# Designing a minibinder against a glyoxalase-like protein

How can a binder grip a helix whose greasy side chains lie among charged ones? It must cover the nonpolar surface without stranding charges away from water. That is the problem at this site on a glyoxalase-like domain-containing protein from Actinomycetota.

Target sequence: MSDSIRLASVTLDCPDTKLMATFYAEITGGTITNLDDHWATVICRTGRMDFQRVVGYTPPIWPDPTSSIQLHLEFYVEDRAVAELRVLKAGASKYEFQPNSEQCYVYADPAGHPFCLTTWVDMRPQTSGPAA

Starting binder, 66 residues: NEYDLDSVEVDGETIPLPPTFDENYSSDKETDKYLIAIVLRNGKLRVLALNKKTRELKEFTFKKKQ

The two are predicted to dock like this:
């Protein structure tokens, strides 16, 4: 498929590219492949993340009944308890408000972006590799 | 160190702390019952203890000495 459009990356605005890249590399097991004061990149087994420094950065607010966050990341995990330990150790914060706690937990990354750790099987990513 | 703590105790296990902390200190320990992370970020020293059998996570936060 020479003309296919493929989702290549997600880019997150942030105040500190090193902090963000370090966080996401740690929680995904990915590798930082580019890092400077304005841009950073993490490559992991299931995708690519980029981080763009924004002067005057203002974090998203969530929960907020008057405003939505528009976009957030979903990370599939086999074990939410172990994954929670990993994200908290890396510098995430857990929100008190958890609207779907049976399926996922919501955390803030170091830039304040909400993200979810989910065990919902429909969200299990497909990766290249031999069947087990 | 800034917390005036030589060690922390989790379920009877004593885990030593350094006399000074690096800016983003992190240490892992595994006992028979727990996976433990000791983390210093933004001036907050935290102990995160996951019970391997029950899957409960407990968090303890320590304040700098005044």
């Amino acid at each position: 498929m020479s003309d296919s459009i493929r989702l290549a990356s997600v880019t997150l605005d942030c105040p500190d590219t090193k902090l963000m890249a370090t966080f996401y590399a740690e929680i995904t097991g990915g590798t930082i492949t580019n890092l400077d004061d304005h841009w950073a990149t993490v490559i992991c087994r299931t995708g690519r993340m980029d981080f763009q420094r924004v002067v005057g950065y203002t974090p998203p607010i969530w929960p907020d009944p008057t405003s939505s966050i528009q976009l957030h990341l979903e990370f599939y995990v086999e074990d939410r308890a172990v994954a929670e330990l990993r994200v908290l150790k890396a510098g995430a914060s857990k929100y008190e408000f958890q609207p779907n706690s049976e399926q996922c937990y919501v955390y803030a990354d170091p830039a304040g972006h909400p993200f979810c750790l989910t065990t919902w099987v429909d969200m299990r990513p497909q990766t290249s590799g031999p069947a087990a | 160190n800034e917390y005036d703590l030589d060690s922390v105790e989790v379920d009877g296990e004593t885990i030593p702390l350094p006399p000074t902390f690096d800016e983003n200190y992190s240490s892992d320990k595994e006992t028979d019952k727990y996976l433990i992370a000791i983390v210093l970020r933004n001036g907050k020293l935290r102990v995160l203890a996951l019970n391997k059998k029950t899957r409960e996570l407990k968090e303890f936060t320590f304040k700098k000495k005044q």

All structures and outcomes here are computed predictions, with no measurement to confirm them. Edits and numbered positions refer to the binder, while names such as K89 refer to the target unless marked otherwise.

## Trial 1

What does L to I at position 57 do, where the leucine rests against target E84 and L85?

Prediction: The variant is far superior by the score and becomes the best design so far. Isoleucine keeps both contacts and also reaches L88. Branching nearer the backbone probably suits this strand and fits the helix better.

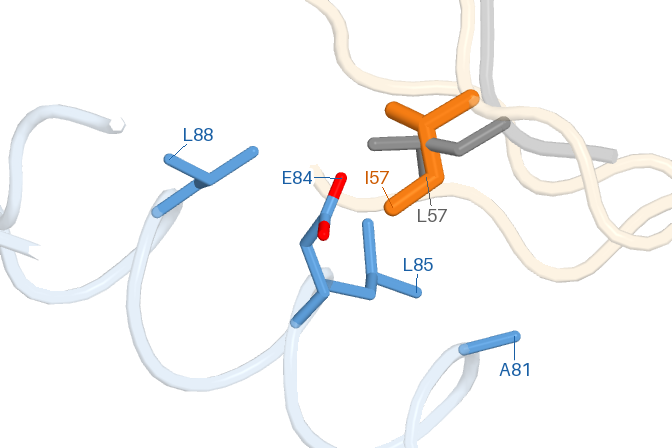
L to I at position 57, old side chain gray and new orange, with target A81, E84, L85 and L88 in blue. Each close-up shows one of several predicted models, with close polar atoms joined by dashes; the description keeps to bonds found in a majority of the models.

## Trial 2

What follows from L to V at position 5, T to S at position 20 and L to V at position 40, where no residue steadily touches the target?

Prediction: This design is superior by the score, and all three edits carry forward. The new residues, two in loops and one on a strand, make no steady contact either, and binder L48 loses L85 and K89. The contacts do not explain the gain.

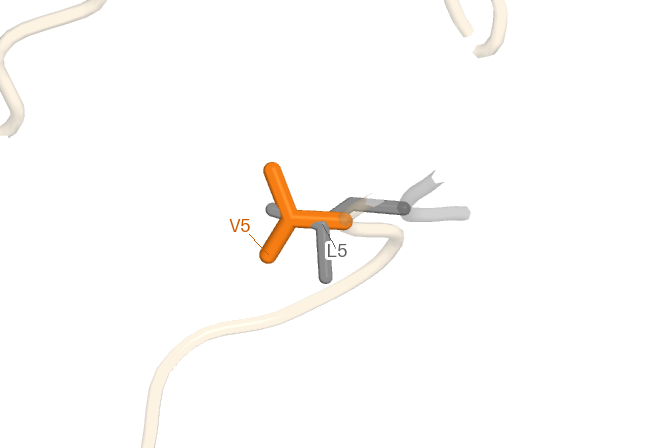
L to V at position 5, with no target residue near enough to draw.

## Trial 3

How about K to I at position 29, which lacks steady target contact, with R to L at position 46, whose arginine hydrogen-bonds to the L88 backbone?

Prediction: Superior by the score, the pair joins the best design so far. Position 29 stays unengaged, and the new leucine only grazes L88. Binder R41 gains a hydrogen bond to the K89 backbone, and binder L48 regains L85 and K89, so the benefit may be indirect.

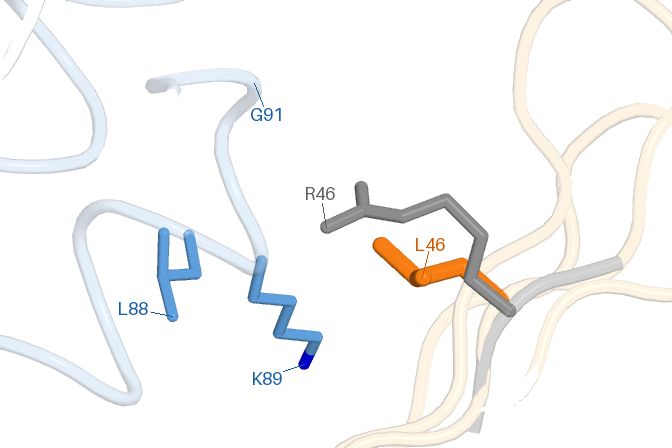
R to L at position 46, with target L88, K89 and G91.

## Trial 4

Binder S27 makes a backbone hydrogen bond to K89, binder L48 covers L85, L88 and K89, and binder L50 covers A81, V82 and L85. What comes of S to T at position 27, L to Q at position 48 and L to W at position 50?

Prediction: The result is far inferior by the score, with no reliable placement on the target. Polar glutamine or bulky tryptophan may disrupt the nonpolar patch, though the effects cannot be separated.

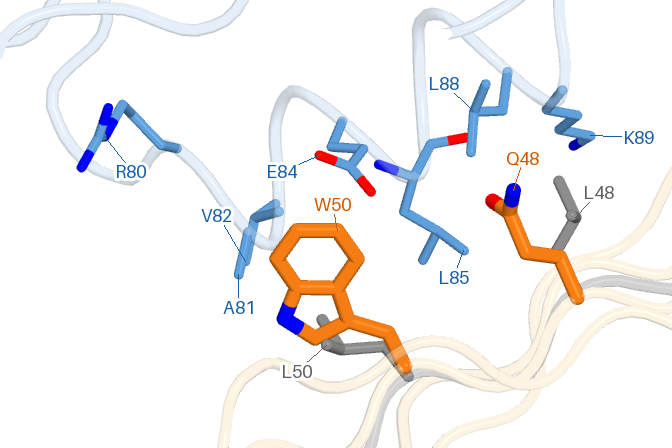
L to W at position 50 and L to Q at position 48, overlaid on the earlier pose, with target A81, V82, L85, L88 and K89.

## Trial 5

What happens with I to K at position 57, where isoleucine lies against E84 and L85?

Prediction: By the score, lysine is far inferior, and the binder's position becomes uncertain. Although lysine could pair with E84, nonpolar packing seems to matter more here.

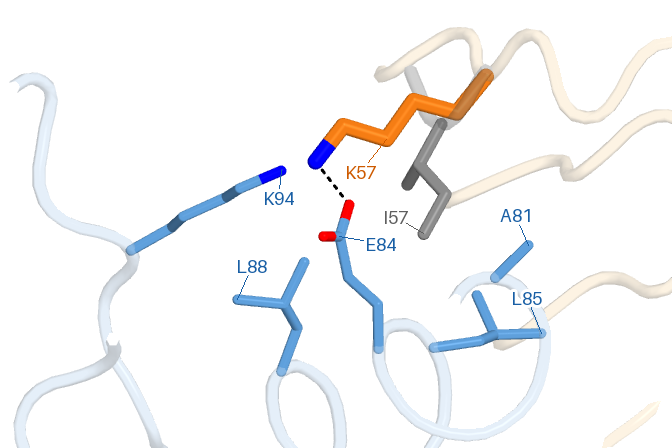
I to K at position 57, with target A81, E84, L85, L88 and K94.

## Trial 6

How does I to R at position 38 fare, where isoleucine only brushes K89?

Prediction: It is far inferior by the score. Arginine also just brushes K89, while binder S27 loses its backbone hydrogen bond there. Strand side chains alternate faces, so this one may point into the binder, where a charge could disturb the fold.

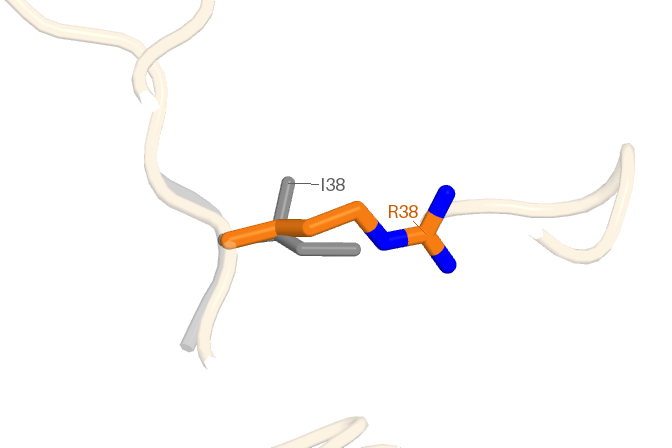
I to R at position 38, with no target residue within drawing range.

## Trial 7

Binder A37 and binder L48 both touch L85 and K89, the latter also L88. What results from A to D at position 37 with L to M at position 48?

Prediction: The pair is far inferior by the score, and no dependable complex emerges. Burying aspartate beside L85 is a plausible cost, but methionine may contribute.

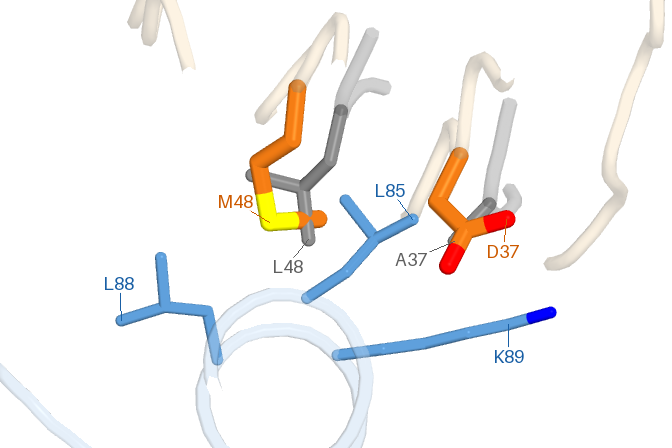
L to M at position 48 and A to D at position 37, with target L85, L88 and K89.

## Trial 8

What about I to L at position 57, restoring the original residue where isoleucine meets E84 and L85?

Prediction: The reversal is inferior by the score. Leucine keeps only E84, and binder L50 also loses L85. As in trial 1, shape appears to distinguish these equally sized side chains.

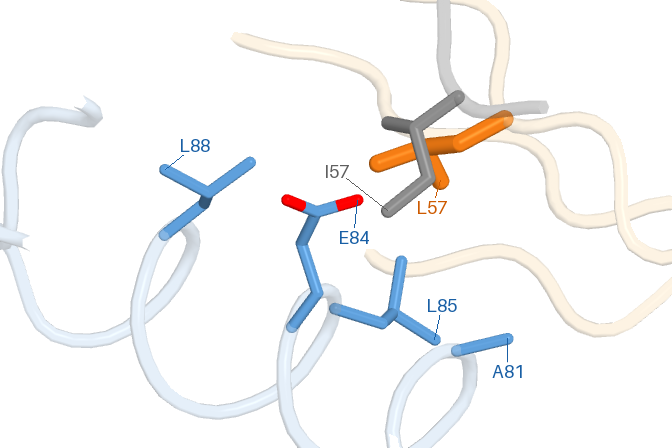
I to L at position 57, with target A81, E84, L85 and L88.

## Trial 9

Where does A to M at position 37 lead, given alanine's contacts with L85 and K89?

Prediction: Methionine proves far inferior by the score. It keeps both contacts, but the backbone hydrogen bond from binder S27 to K89 disappears. The longer side chain probably crowds that lysine.

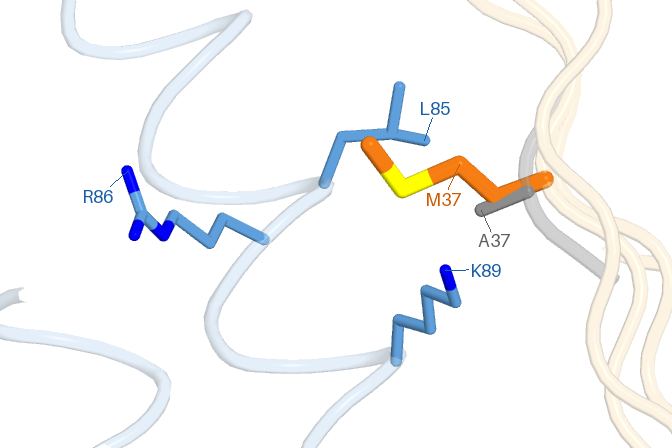
A to M at position 37, with target L85, R86 and K89.

## Trial 10

Binder D28 forms a salt bridge with K89, while binder R55 forms one with D79 and touches A81. What do D to H at position 28 and R to K at position 55 bring?

Prediction: Together they are far inferior by the score, leaving no well-defined docking. Lysine preserves its position's charge but histidine does not, so K89 may miss its acidic partner. Neither edit is tested alone.

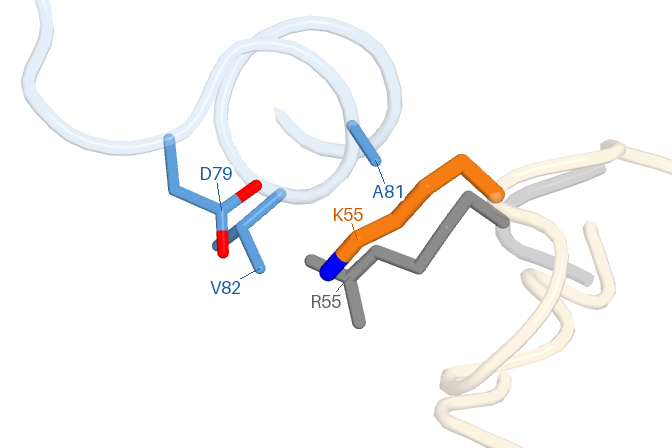
R to K at position 55, overlaid on the earlier pose, with target D79, A81 and V82.

## Trial 11

What is the effect of A to I at position 37, L to Y at position 48 and R to G at position 55? The first two old residues share L85 and K89, and the arginine pairs with D79.

Prediction: This combination is far inferior by the score and cannot be placed with confidence. Crowding near L85 and removal of the salt bridge could both contribute.

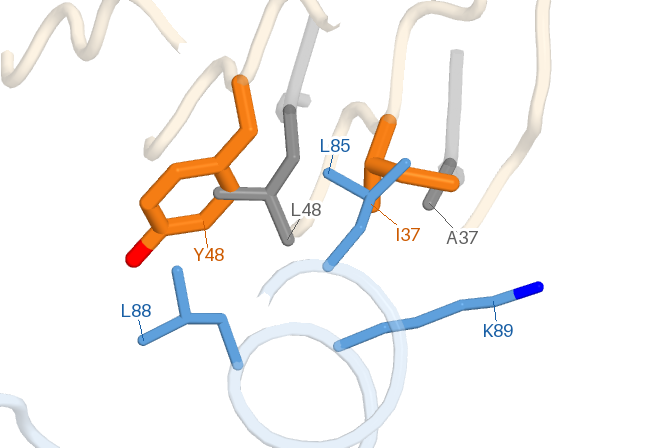
L to Y at position 48 and A to I at position 37, with target L85, L88 and K89.

## Trial 12

How do L to V at position 35, I to E at position 38 and L to D at position 46 fare? The first old residue skims V82 and L85, the second K89 and the third L88.

Prediction: By the score, the trio is far inferior. Valine settles against L85, glutamate still skims K89, and aspartate has no steady contact. These small shifts explain little, though the new charges may strain the binder's own sheet.

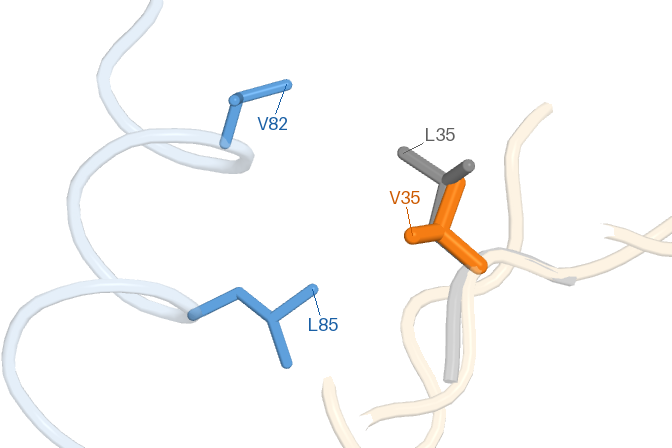
L to V at position 35, with target V82 and L85.

## Trial 13

What happens when V to W at position 39, against K89, accompanies R to K at position 55, against D79 and A81?

Prediction: The variant comes out far inferior by the score. Lysine retains the salt bridge and the A81 contact. Tryptophan touches L88 and K89, and binder L35 gains L85, but positions 37 and 48 lose K89. The large ring may displace its neighbors, although its effect is not isolated.

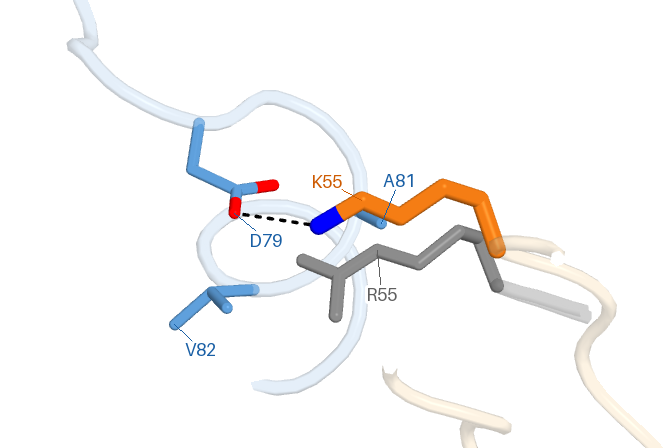
R to K at position 55, with target D79, A81 and V82.

## Trial 14

What of V to L at position 39, which touches K89, plus I to V at position 57, which touches E84 and L85?

Prediction: These edits are far inferior by the score. Leucine keeps K89, but valine keeps only E84, and binder A37 loses L85. Binder R41 gains G91 and a hydrogen bond to the L88 backbone, while positions 26 and 27 lose their hydrogen bonds to K89. This suggests a shift into a poorer fit.

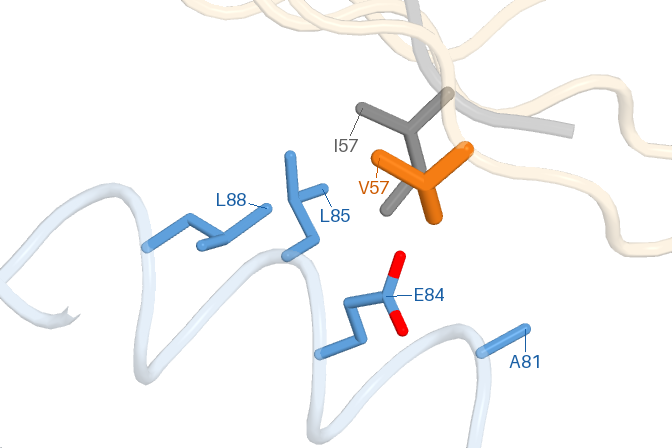
I to V at position 57, with target A81, E84, L85 and L88.

## Trial 15

Binder A37 meets L85 and K89, and binder I57 meets E84 and L85. How does the design respond to A to W at position 37 and I to Y at position 57?

Prediction: It becomes far inferior by the score, with no convincing bound arrangement. Either ring might hold the sheet away from the helix.

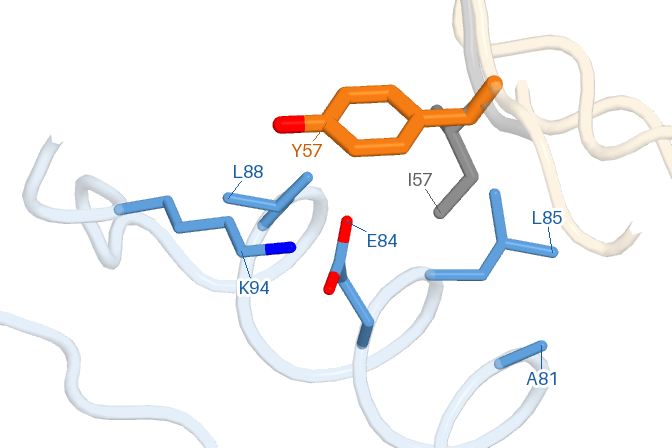
I to Y at position 57, overlaid on the earlier pose, with target A81, E84, L85, L88 and K94.

## Trial 16

What follows S to I at position 26, which hydrogen-bonds to K89, with R to G at position 55, which pairs with D79 and touches A81?

Prediction: The outcome is far inferior by the score, and the docking is unresolved. Neither new side chain can make those polar interactions, which may loosen both ends of the site.

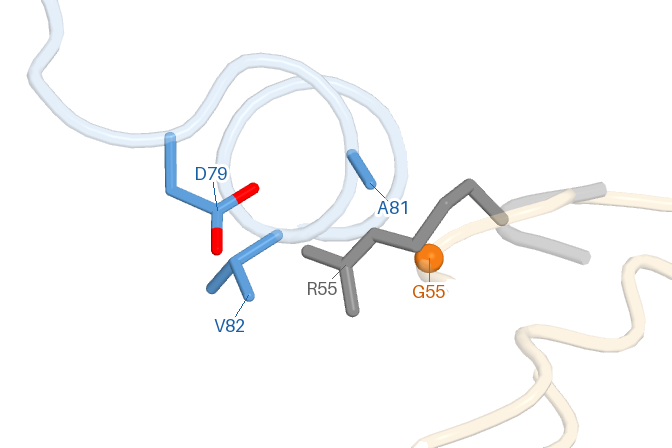
R to G at position 55, with target D79, A81 and V82.

## Trial 17

What comes of L to F at position 48, L to F at position 50 and I to L at position 57, where all three old residues touch L85?

Prediction: The set is far inferior by the score. Position 48 keeps its contacts, but position 50 retains only A81 and position 57 only E84. Binder R41 gains a hydrogen bond to the L88 backbone as binder S27 loses its bond to K89. The drop exceeds that of trial 8, so one or both rings probably add a cost.

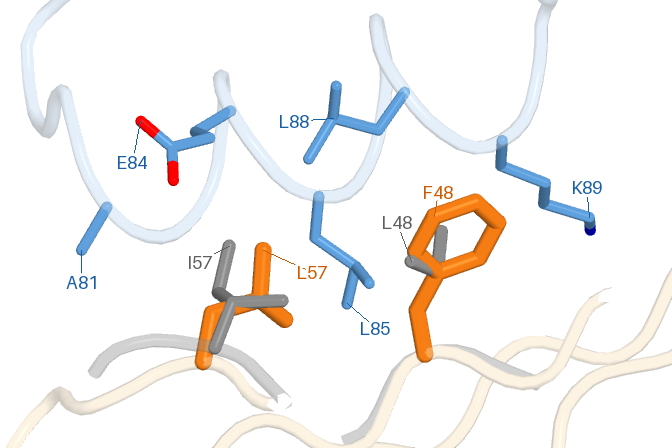
L to F at position 48 and I to L at position 57, with target A81, E84, L85, L88 and K89.

## Trial 18

What does R to F at position 55 do, where arginine pairs with D79 and leans on A81?

Prediction: Phenylalanine is inferior by the score. It keeps A81 but loses the salt bridge, suggesting that packing alone cannot replace the charge pair.

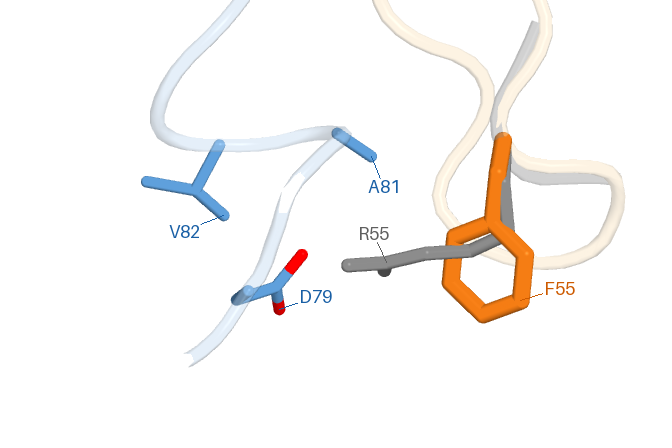
R to F at position 55, with target D79, A81 and V82.

## Which design is best overall?

The design from trial 3, carrying all six edits of the first three trials, is far superior to the start by the score and has a confidently predicted interface.

Final sequence: NEYDVDSVEVDGETIPLPPSFDENYSSDIETDKYLIAIVVRNGKLLVLALNKKTREIKEFTFKKKQ

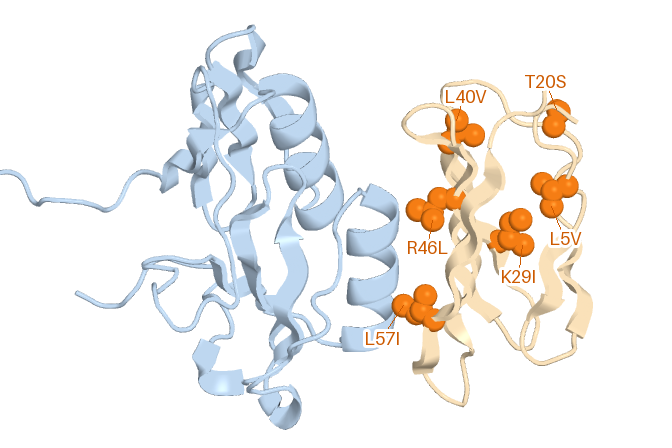
The whole final complex, target pale blue and binder pale orange, with side chains that differ from the start as orange spheres.

## What does this target want from a binder?

The predictions favor a sheet that lays compact aliphatic side chains around target L85: alanine at position 37, leucines at 48 and 50, and isoleucine at 57, with valine at 39 against K89. Single edits support alanine over methionine at 37, and isoleucine over leucine or lysine at 57.

They also favor polar partners at both ends. Target K89 is held by aspartate at position 28 and by hydrogen bonds involving serine at 26, the backbone at 27, and arginine at 41, which reaches the lysine's backbone. Target D79 pairs with arginine at 55.

The predictions argue against removing these partners, placing charge at position 38, or putting polar or bulky aromatic side chains in the nonpolar patch, though much of that evidence comes from combined edits.